# A nanobody against a BrnT family toxin

The surface this nanobody covers on its target, a bacterial BrnT family toxin, consists mostly of β-strands, with helices and a loop alongside. It mixes nonpolar side chains with charged ones.

Target sequence: MESIWDEQKNMSNKAKHGVSFETAALVFDDPLHLSMLDRIEGGEERWQTMGMVGNVVVLLVAHTFIEDDGEEVARIISARKATRKERKCYEQGHKETGR

Starting nanobody: QVQLVESGGGLVQPGGSLRLSCAASGFTFRDYSMIWVRQAPGKGPEWIAYITSNGYTFRDDSTKGRFTISRDNAKNTLYLQMTSLKPEDTALYYCARFSFDFLDIEYRGPGTQVTVSS

None of these binders has been made or tested; structures and outcomes alike are computed. Residues are numbered sequentially along each chain, without an antibody numbering scheme. Every replacement is in the binder, and each variant is built on and compared with the reference, the best design so far.

## The CDR loops across the target's strands

Does Tyr50Met, in CDR2, push affinity up or down?

Result: Neither direction, the prediction suggests, so Tyr50 stays. Methionine gives up a hydrogen bond to target Gln48 and only grazes target Cys89. The binder shifts, and its Asp31 trades a backbone hydrogen bond to target Arg39 for one to Ile40. Gains and losses may cancel.

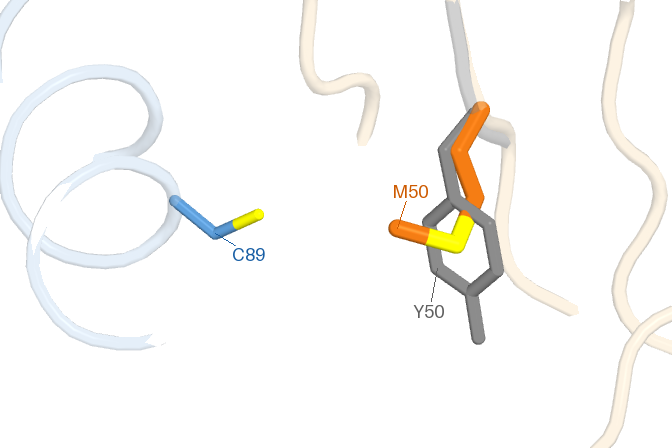
Tyr50Met near target Cys89, with the old binder laid onto the new pose; the old side chain is gray, the new orange and target residues blue. Here and below, any dashes link polar atoms that lie close in one sampled model; a bond that most other predictions lack is treated as absent in the text.

What does Gly55Asp + Thr57His + Phe98Pro, spanning CDR2 and CDR3, do to affinity?

Result: It raises predicted affinity, and this variant becomes the reference. Position 98 exchanges contact with target Gln48 for a backbone hydrogen bond to target Arg39. Asp55 finds no steady partner, and His57 just brushes target Glu96. The binder shifts, its Asp31 pairing with the backbone of target Ile40. No single replacement can take the credit.

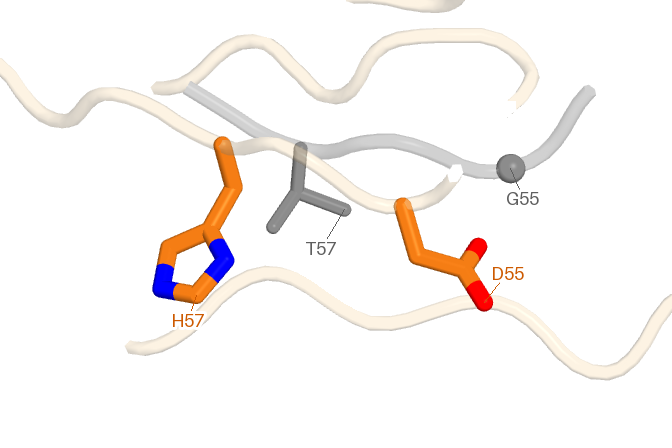
Gly55Asp + Thr57His, with no target residue near enough to draw.

How does Asp31Pro, in CDR1, fare against the reference?

Result: It fares far worse in the prediction and is dropped. Asp31 touches target Ile40 and pairs with its backbone, whereas the variant cannot be placed reliably. Proline's rigid ring may distort the backbone needed for that pairing.

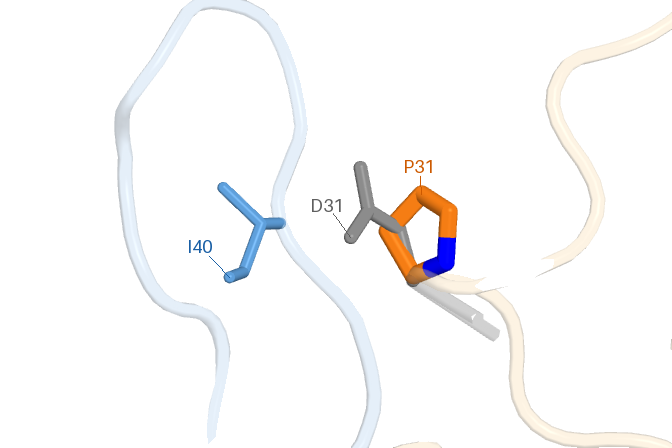
Asp31Pro beside target Ile40.

Does Phe102Gln, in CDR3, strengthen or weaken binding?

Result: Neither, it seems from the model, and Phe102 remains. The ring rests against target Asp38 and Gln48; glutamine keeps the latter contact and adds a hydrogen bond there, perhaps compensating for the lost ring.

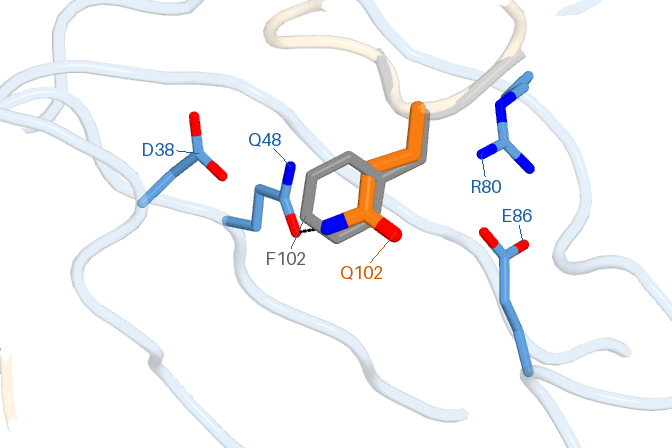
Phe102Gln among target Asp38, Gln48, Arg80 and Glu86.

What does Ser53Val, in CDR2, do to affinity?

Result: It raises predicted affinity greatly and is carried forward. Serine hydrogen-bonds to the backbone of target Leu37; valine nestles against that leucine and pairs with it backbone to backbone. Binder Asn54 also gains hydrogen bonds to the target backbone at Ser35 and Leu37. Valine favors an extended conformation, which may align this loop with the strand.

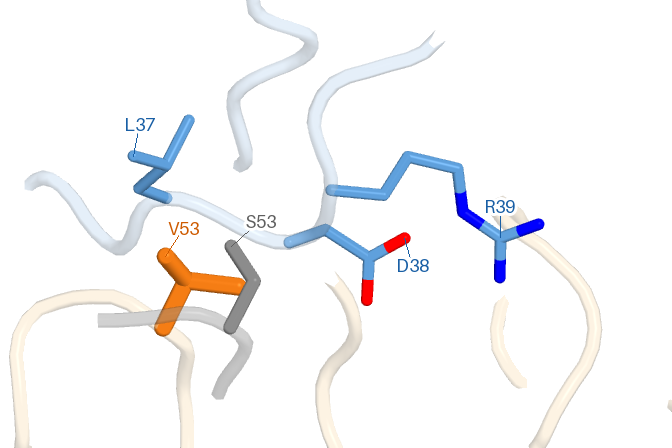
Ser53Val beside target Leu37, Asp38 and Arg39.

How does Asp31Leu + Tyr32Arg + Val53Phe, in CDR1 and CDR2, fare?

Result: Far worse, as computed, and it is discarded. The original residues hold target Leu37, Arg39, Ile40 and Glu41, but no dependable arrangement emerges for the variant. Arginine may repel target Arg39, or phenylalanine may crowd the strand; the effects cannot be separated.

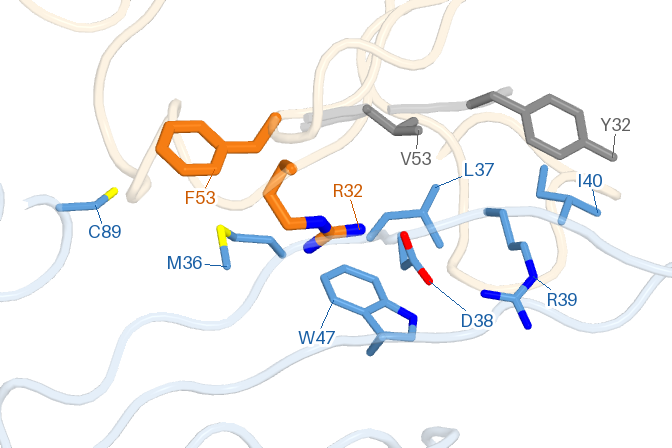
Tyr32Arg + Val53Phe along target Met36 through Ile40.

## Around target Asp38 and Arg39

Does Glu106Tyr, in CDR3, move affinity up or down?

Result: Predicted affinity hardly moves, so Glu106 stays. Its salt bridge to target Arg39 disappears, and tyrosine makes no lasting contact. The bridge may be dispensable, or offset by a new hydrogen bond from binder Ser33 to the backbone of target Leu37.

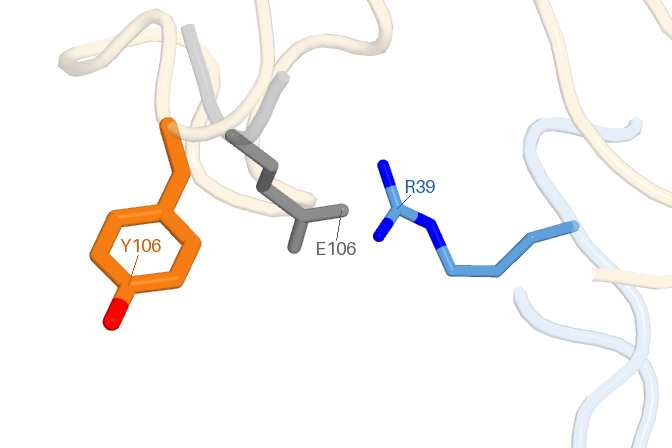
Glu106Tyr near target Arg39.

What does Ser33Asp + Val53Ser + Pro98Phe, across all three CDRs, do to affinity?

Result: It lowers predicted affinity sharply and is rejected. In the reference these positions hydrogen-bond to target Asp38, Leu37 and Arg39, respectively; the variant has no trustworthy placement. It undoes two adopted replacements and puts an acid beside target Asp38, any of which could contribute.

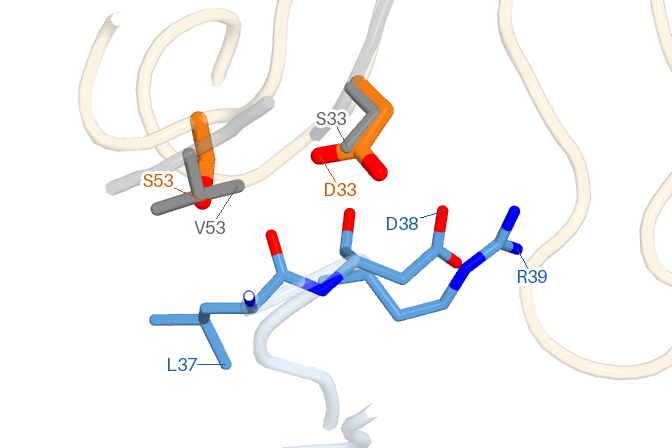
Ser33Asp + Val53Ser laid onto the earlier design's pose, beside target Leu37, Asp38 and Arg39.

How does Ser99Tyr, in CDR3, compare with the reference?

Result: It is predicted to fare about equally and is not kept. Tyrosine leans on target Arg39, which serine only skims. Binder Asp101 gains a salt bridge to target Arg80, but the framework loses some contact with target Lys85, possibly evening things out.

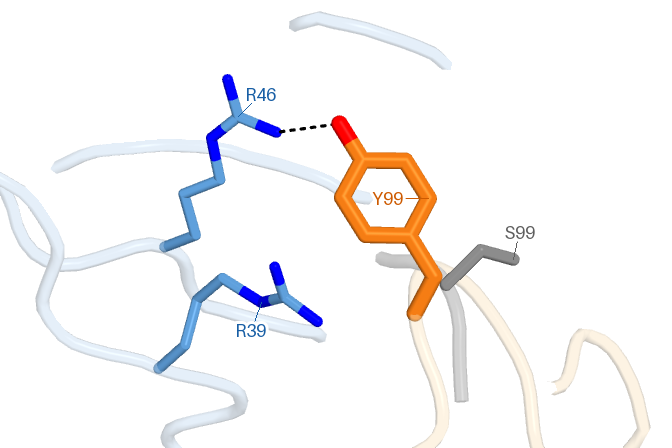
Ser99Tyr near target Arg39 and Arg46.

Does Ser33Asp alone push affinity up or down?

Result: Far down, by prediction, so Ser33 stays. This CDR1 serine hydrogen-bonds to both the backbone and side chain of target Asp38. With aspartate, the binder's position becomes uncertain, plausibly because two negative charges would meet in a tight space.

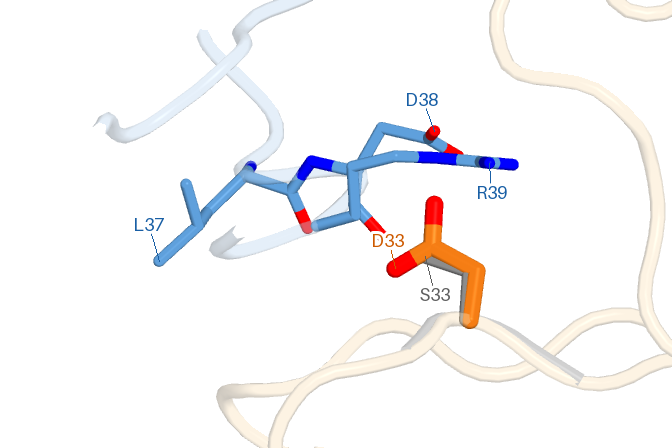
Ser33Asp laid onto the earlier design's pose, beside target Leu37, Asp38 and Arg39.

## Along the target strand from Leu34 to Glu41

What does Tyr56Arg, in CDR2, do to affinity?

Result: It leaves predicted affinity about unchanged, and Tyr56 remains. Tyrosine lies against target Leu34 and Met36, whereas arginine only brushes that area. Binder Ser33 gains a hydrogen bond to the backbone of target Leu37. The ring appears nonessential.

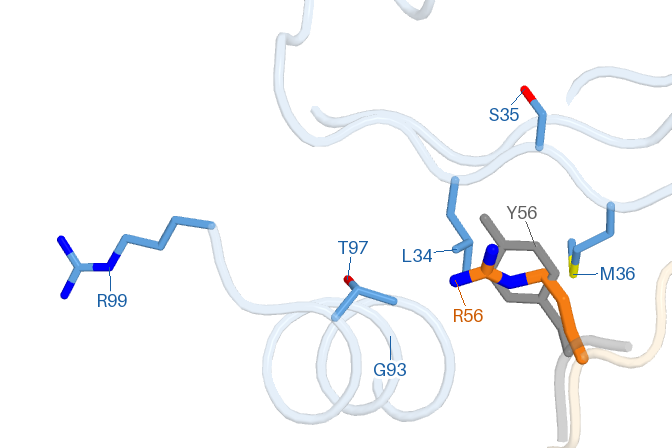
Tyr56Arg near target Leu34, Ser35, Met36 and Thr97.

How does Asn54Ala, also in CDR2, fare?

Result: It fares worse in the model and is set aside. Asparagine hydrogen-bonds to the target backbone at Ser35 and Leu37, while alanine has no amide and makes no steady contact. Binder Val53 also loses its backbone pairing, suggesting that these neighbors support each other.

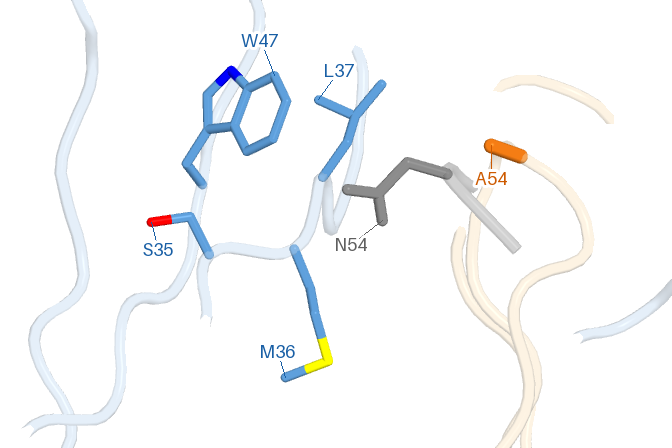
Asn54Ala beside target Ser35, Met36 and Leu37.

Does Ser33Tyr, in CDR1, send affinity up or down?

Result: Steeply down, as computed, and the reference stands. Tyrosine keeps the backbone pairing with target Asp38 and reaches target Met36, but loses serine's other hydrogen bonds. Binder Trp47 also stops resting against target Lys85 and Cys89, as though the bulky ring wedges the surfaces apart.

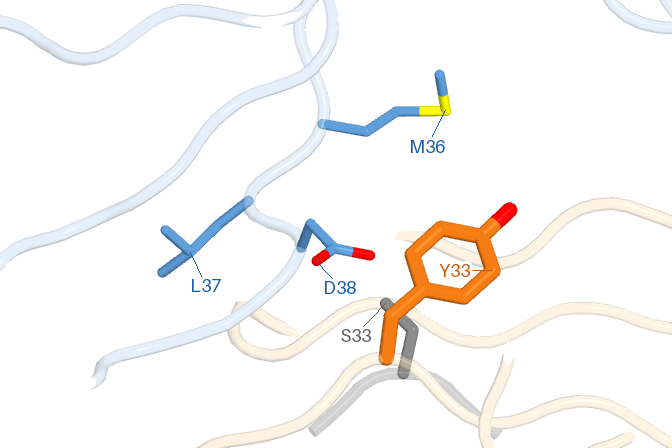
Ser33Tyr against target Met36, Leu37 and Asp38.

What does Asp31Arg + Tyr32Gln + Phe100Glu, in CDR1 and CDR3, do to affinity?

Result: It greatly lowers predicted affinity and is dropped. Arg31 preserves the contacts with target Ile40, but Gln32 loses the hydrogen bond to target Glu41. Glu100 forms a salt bridge with target Arg46, yet approaches the like-charged target Glu41 and surrenders the ring's contacts with target Asp38, Trp47 and Ala62. That lost packing is a plausible cause, though not an isolated one.

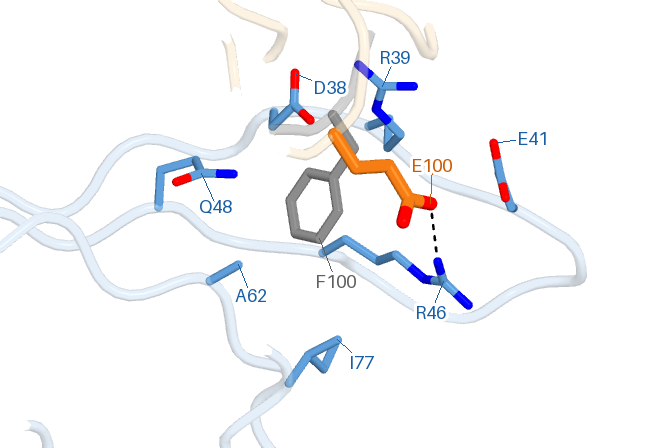
Phe100Glu among target Asp38, Glu41, Arg46, Gln48 and Ala62.

How does Asp31Phe + Ser33Ala + His57Thr, in CDR1 and CDR2, fare?

Result: Worse, by prediction, so none is kept. Backbone pairing with target Ile40 and Asp38 survives, and position 57 still makes only glancing contact. Alanine lacks the hydroxyl that serine offers target Asp38, which may explain the decline, although binder Asn54 and Tyr56 also lose contact with target Met36.

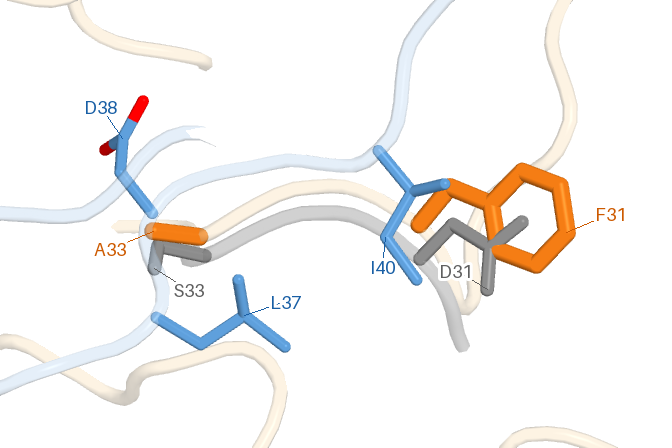
Asp31Phe + Ser33Ala beside target Leu37, Asp38 and Ile40.

Does Asn54Met, in CDR2, strengthen or weaken binding?

Result: It weakens predicted binding greatly, and Asn54 stays. Methionine touches target Leu37 but cannot reproduce the amide's hydrogen bonds, and binder Val53 again loses its backbone pairing. Nonpolar bulk seems a poor substitute for polar groups facing the target backbone.

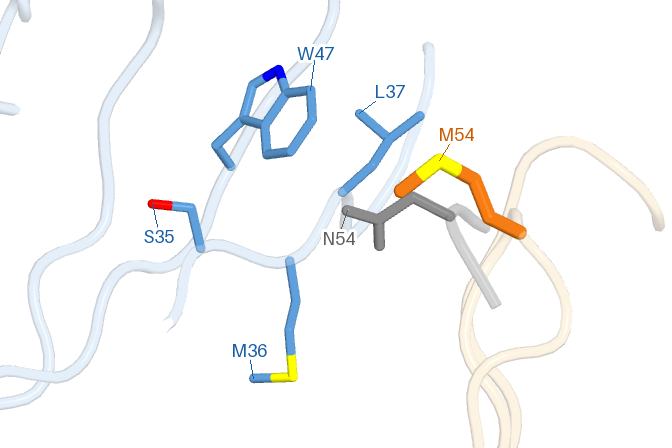
Asn54Met beside target Ser35, Met36 and Leu37.

What does Asp31Tyr, in CDR1, do to affinity?

Result: It leaves computed affinity much the same and is not adopted. Both residues touch target Ile40 and pair with its backbone, while binder Tyr50 gains contact with target Cys89. Backbone geometry probably matters more here than side-chain identity, which also fits the proline result.

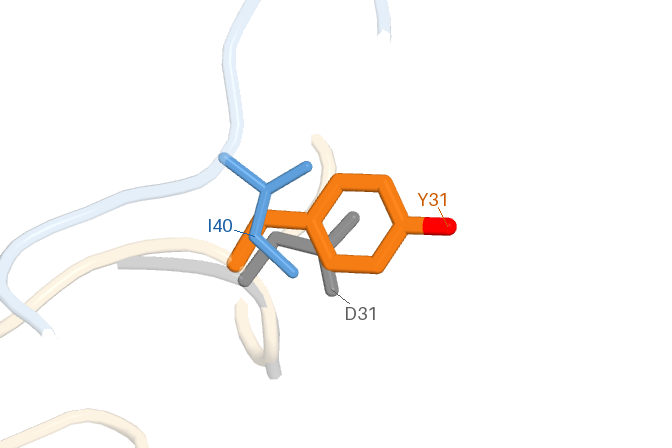
Asp31Tyr beside target Ile40.

## Around target Arg80 and Gln48

How does Leu103Asp, in CDR3, fare against the reference?

Result: It fares better in the prediction and becomes the reference. Leucine scarcely reaches target Arg80, whereas aspartate forms a salt bridge with it, a likely source of the gain. Binder Phe100 and Phe102 also add contacts with target Arg39 and Leu60, respectively.

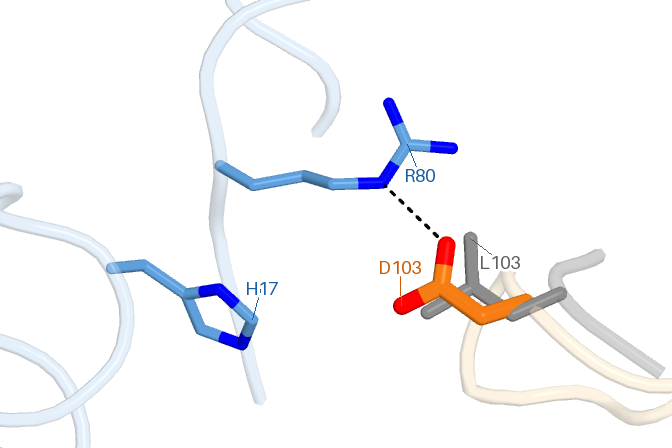
Leu103Asp near target His17 and Arg80.

Does Tyr50Ala + Phe58Tyr + Phe102Tyr, in CDR2 and CDR3, push affinity up or down?

Result: Far down, according to the model, and the reference is retained. Ala50 loses a hydrogen bond to target Asp38, and Tyr58 loses contact with target Leu34. Tyr102 hydrogen-bonds to target Asp38 but leaves the target patch formed by Leu60 to Ala62 and Ser78 to Arg80. Its hydroxyl may be hard to bury there, but any of the replacements could be responsible.

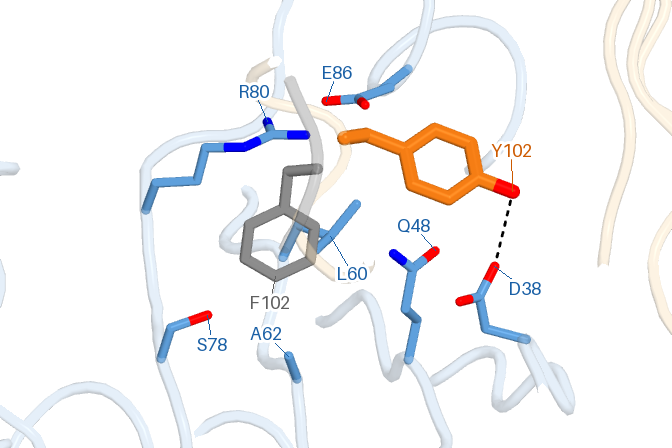
Phe102Tyr among target Asp38, Gln48, Leu60, Ala62 and Arg80.

## The whole interface

The best design carries Ser53Val + Gly55Asp + Thr57His + Phe98Pro + Leu103Asp and is predicted to bind far better than the starting nanobody, with a confidently modelled interface.

Final nanobody: QVQLVESGGGLVQPGGSLRLSCAASGFTFRDYSMIWVRQAPGKGPEWIAYITVNDYHFRDDSTKGRFTISRDNAKNTLYLQMTSLKPEDTALYYCARPSFDFDDIEYRGPGTQVTVSS

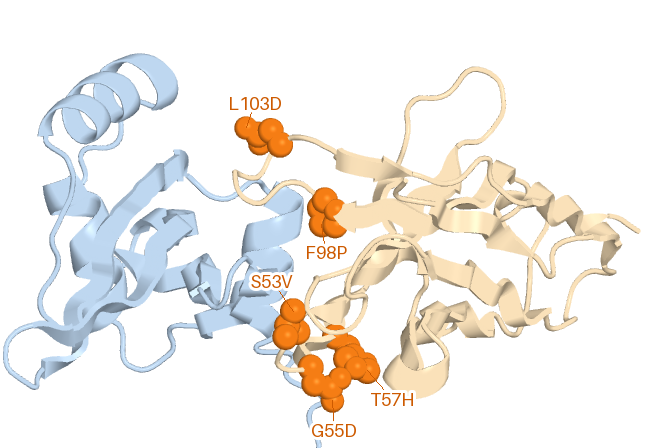
The final complex, with the target pale blue, the binder pale orange and side chains that differ from the start as orange spheres.

The predictions chiefly favor a binder that hydrogen-bonds along the target backbone from Ser35 to Ile40. In the binder, that means a small hydroxyl-bearing serine at 33, a compact β-branched valine at 53 and an asparagine amide at 54. Position 31 accepts aspartate or tyrosine, both preserving the backbone pairing.

Beyond that strand, they favor an acid at binder position 103, facing target Arg80. Binder Phe100 and Phe102 cover the surface around target Gln48 and Ala62, while binder Trp47 and Phe58 meet target Cys89. The individual worth of these rings is less certain, and glutamine at 102 does about as well in an earlier reference. Binder positions 50, 56, 99 and 106 each tolerate the single replacement tried.

The predictions argue against proline at binder position 31, an acid or a large ring at 33, and nonpolar substitutes at 54. More tentatively, since the evidence comes from combined replacements, they also disfavor a bulky ring at 53 and an acid at 100.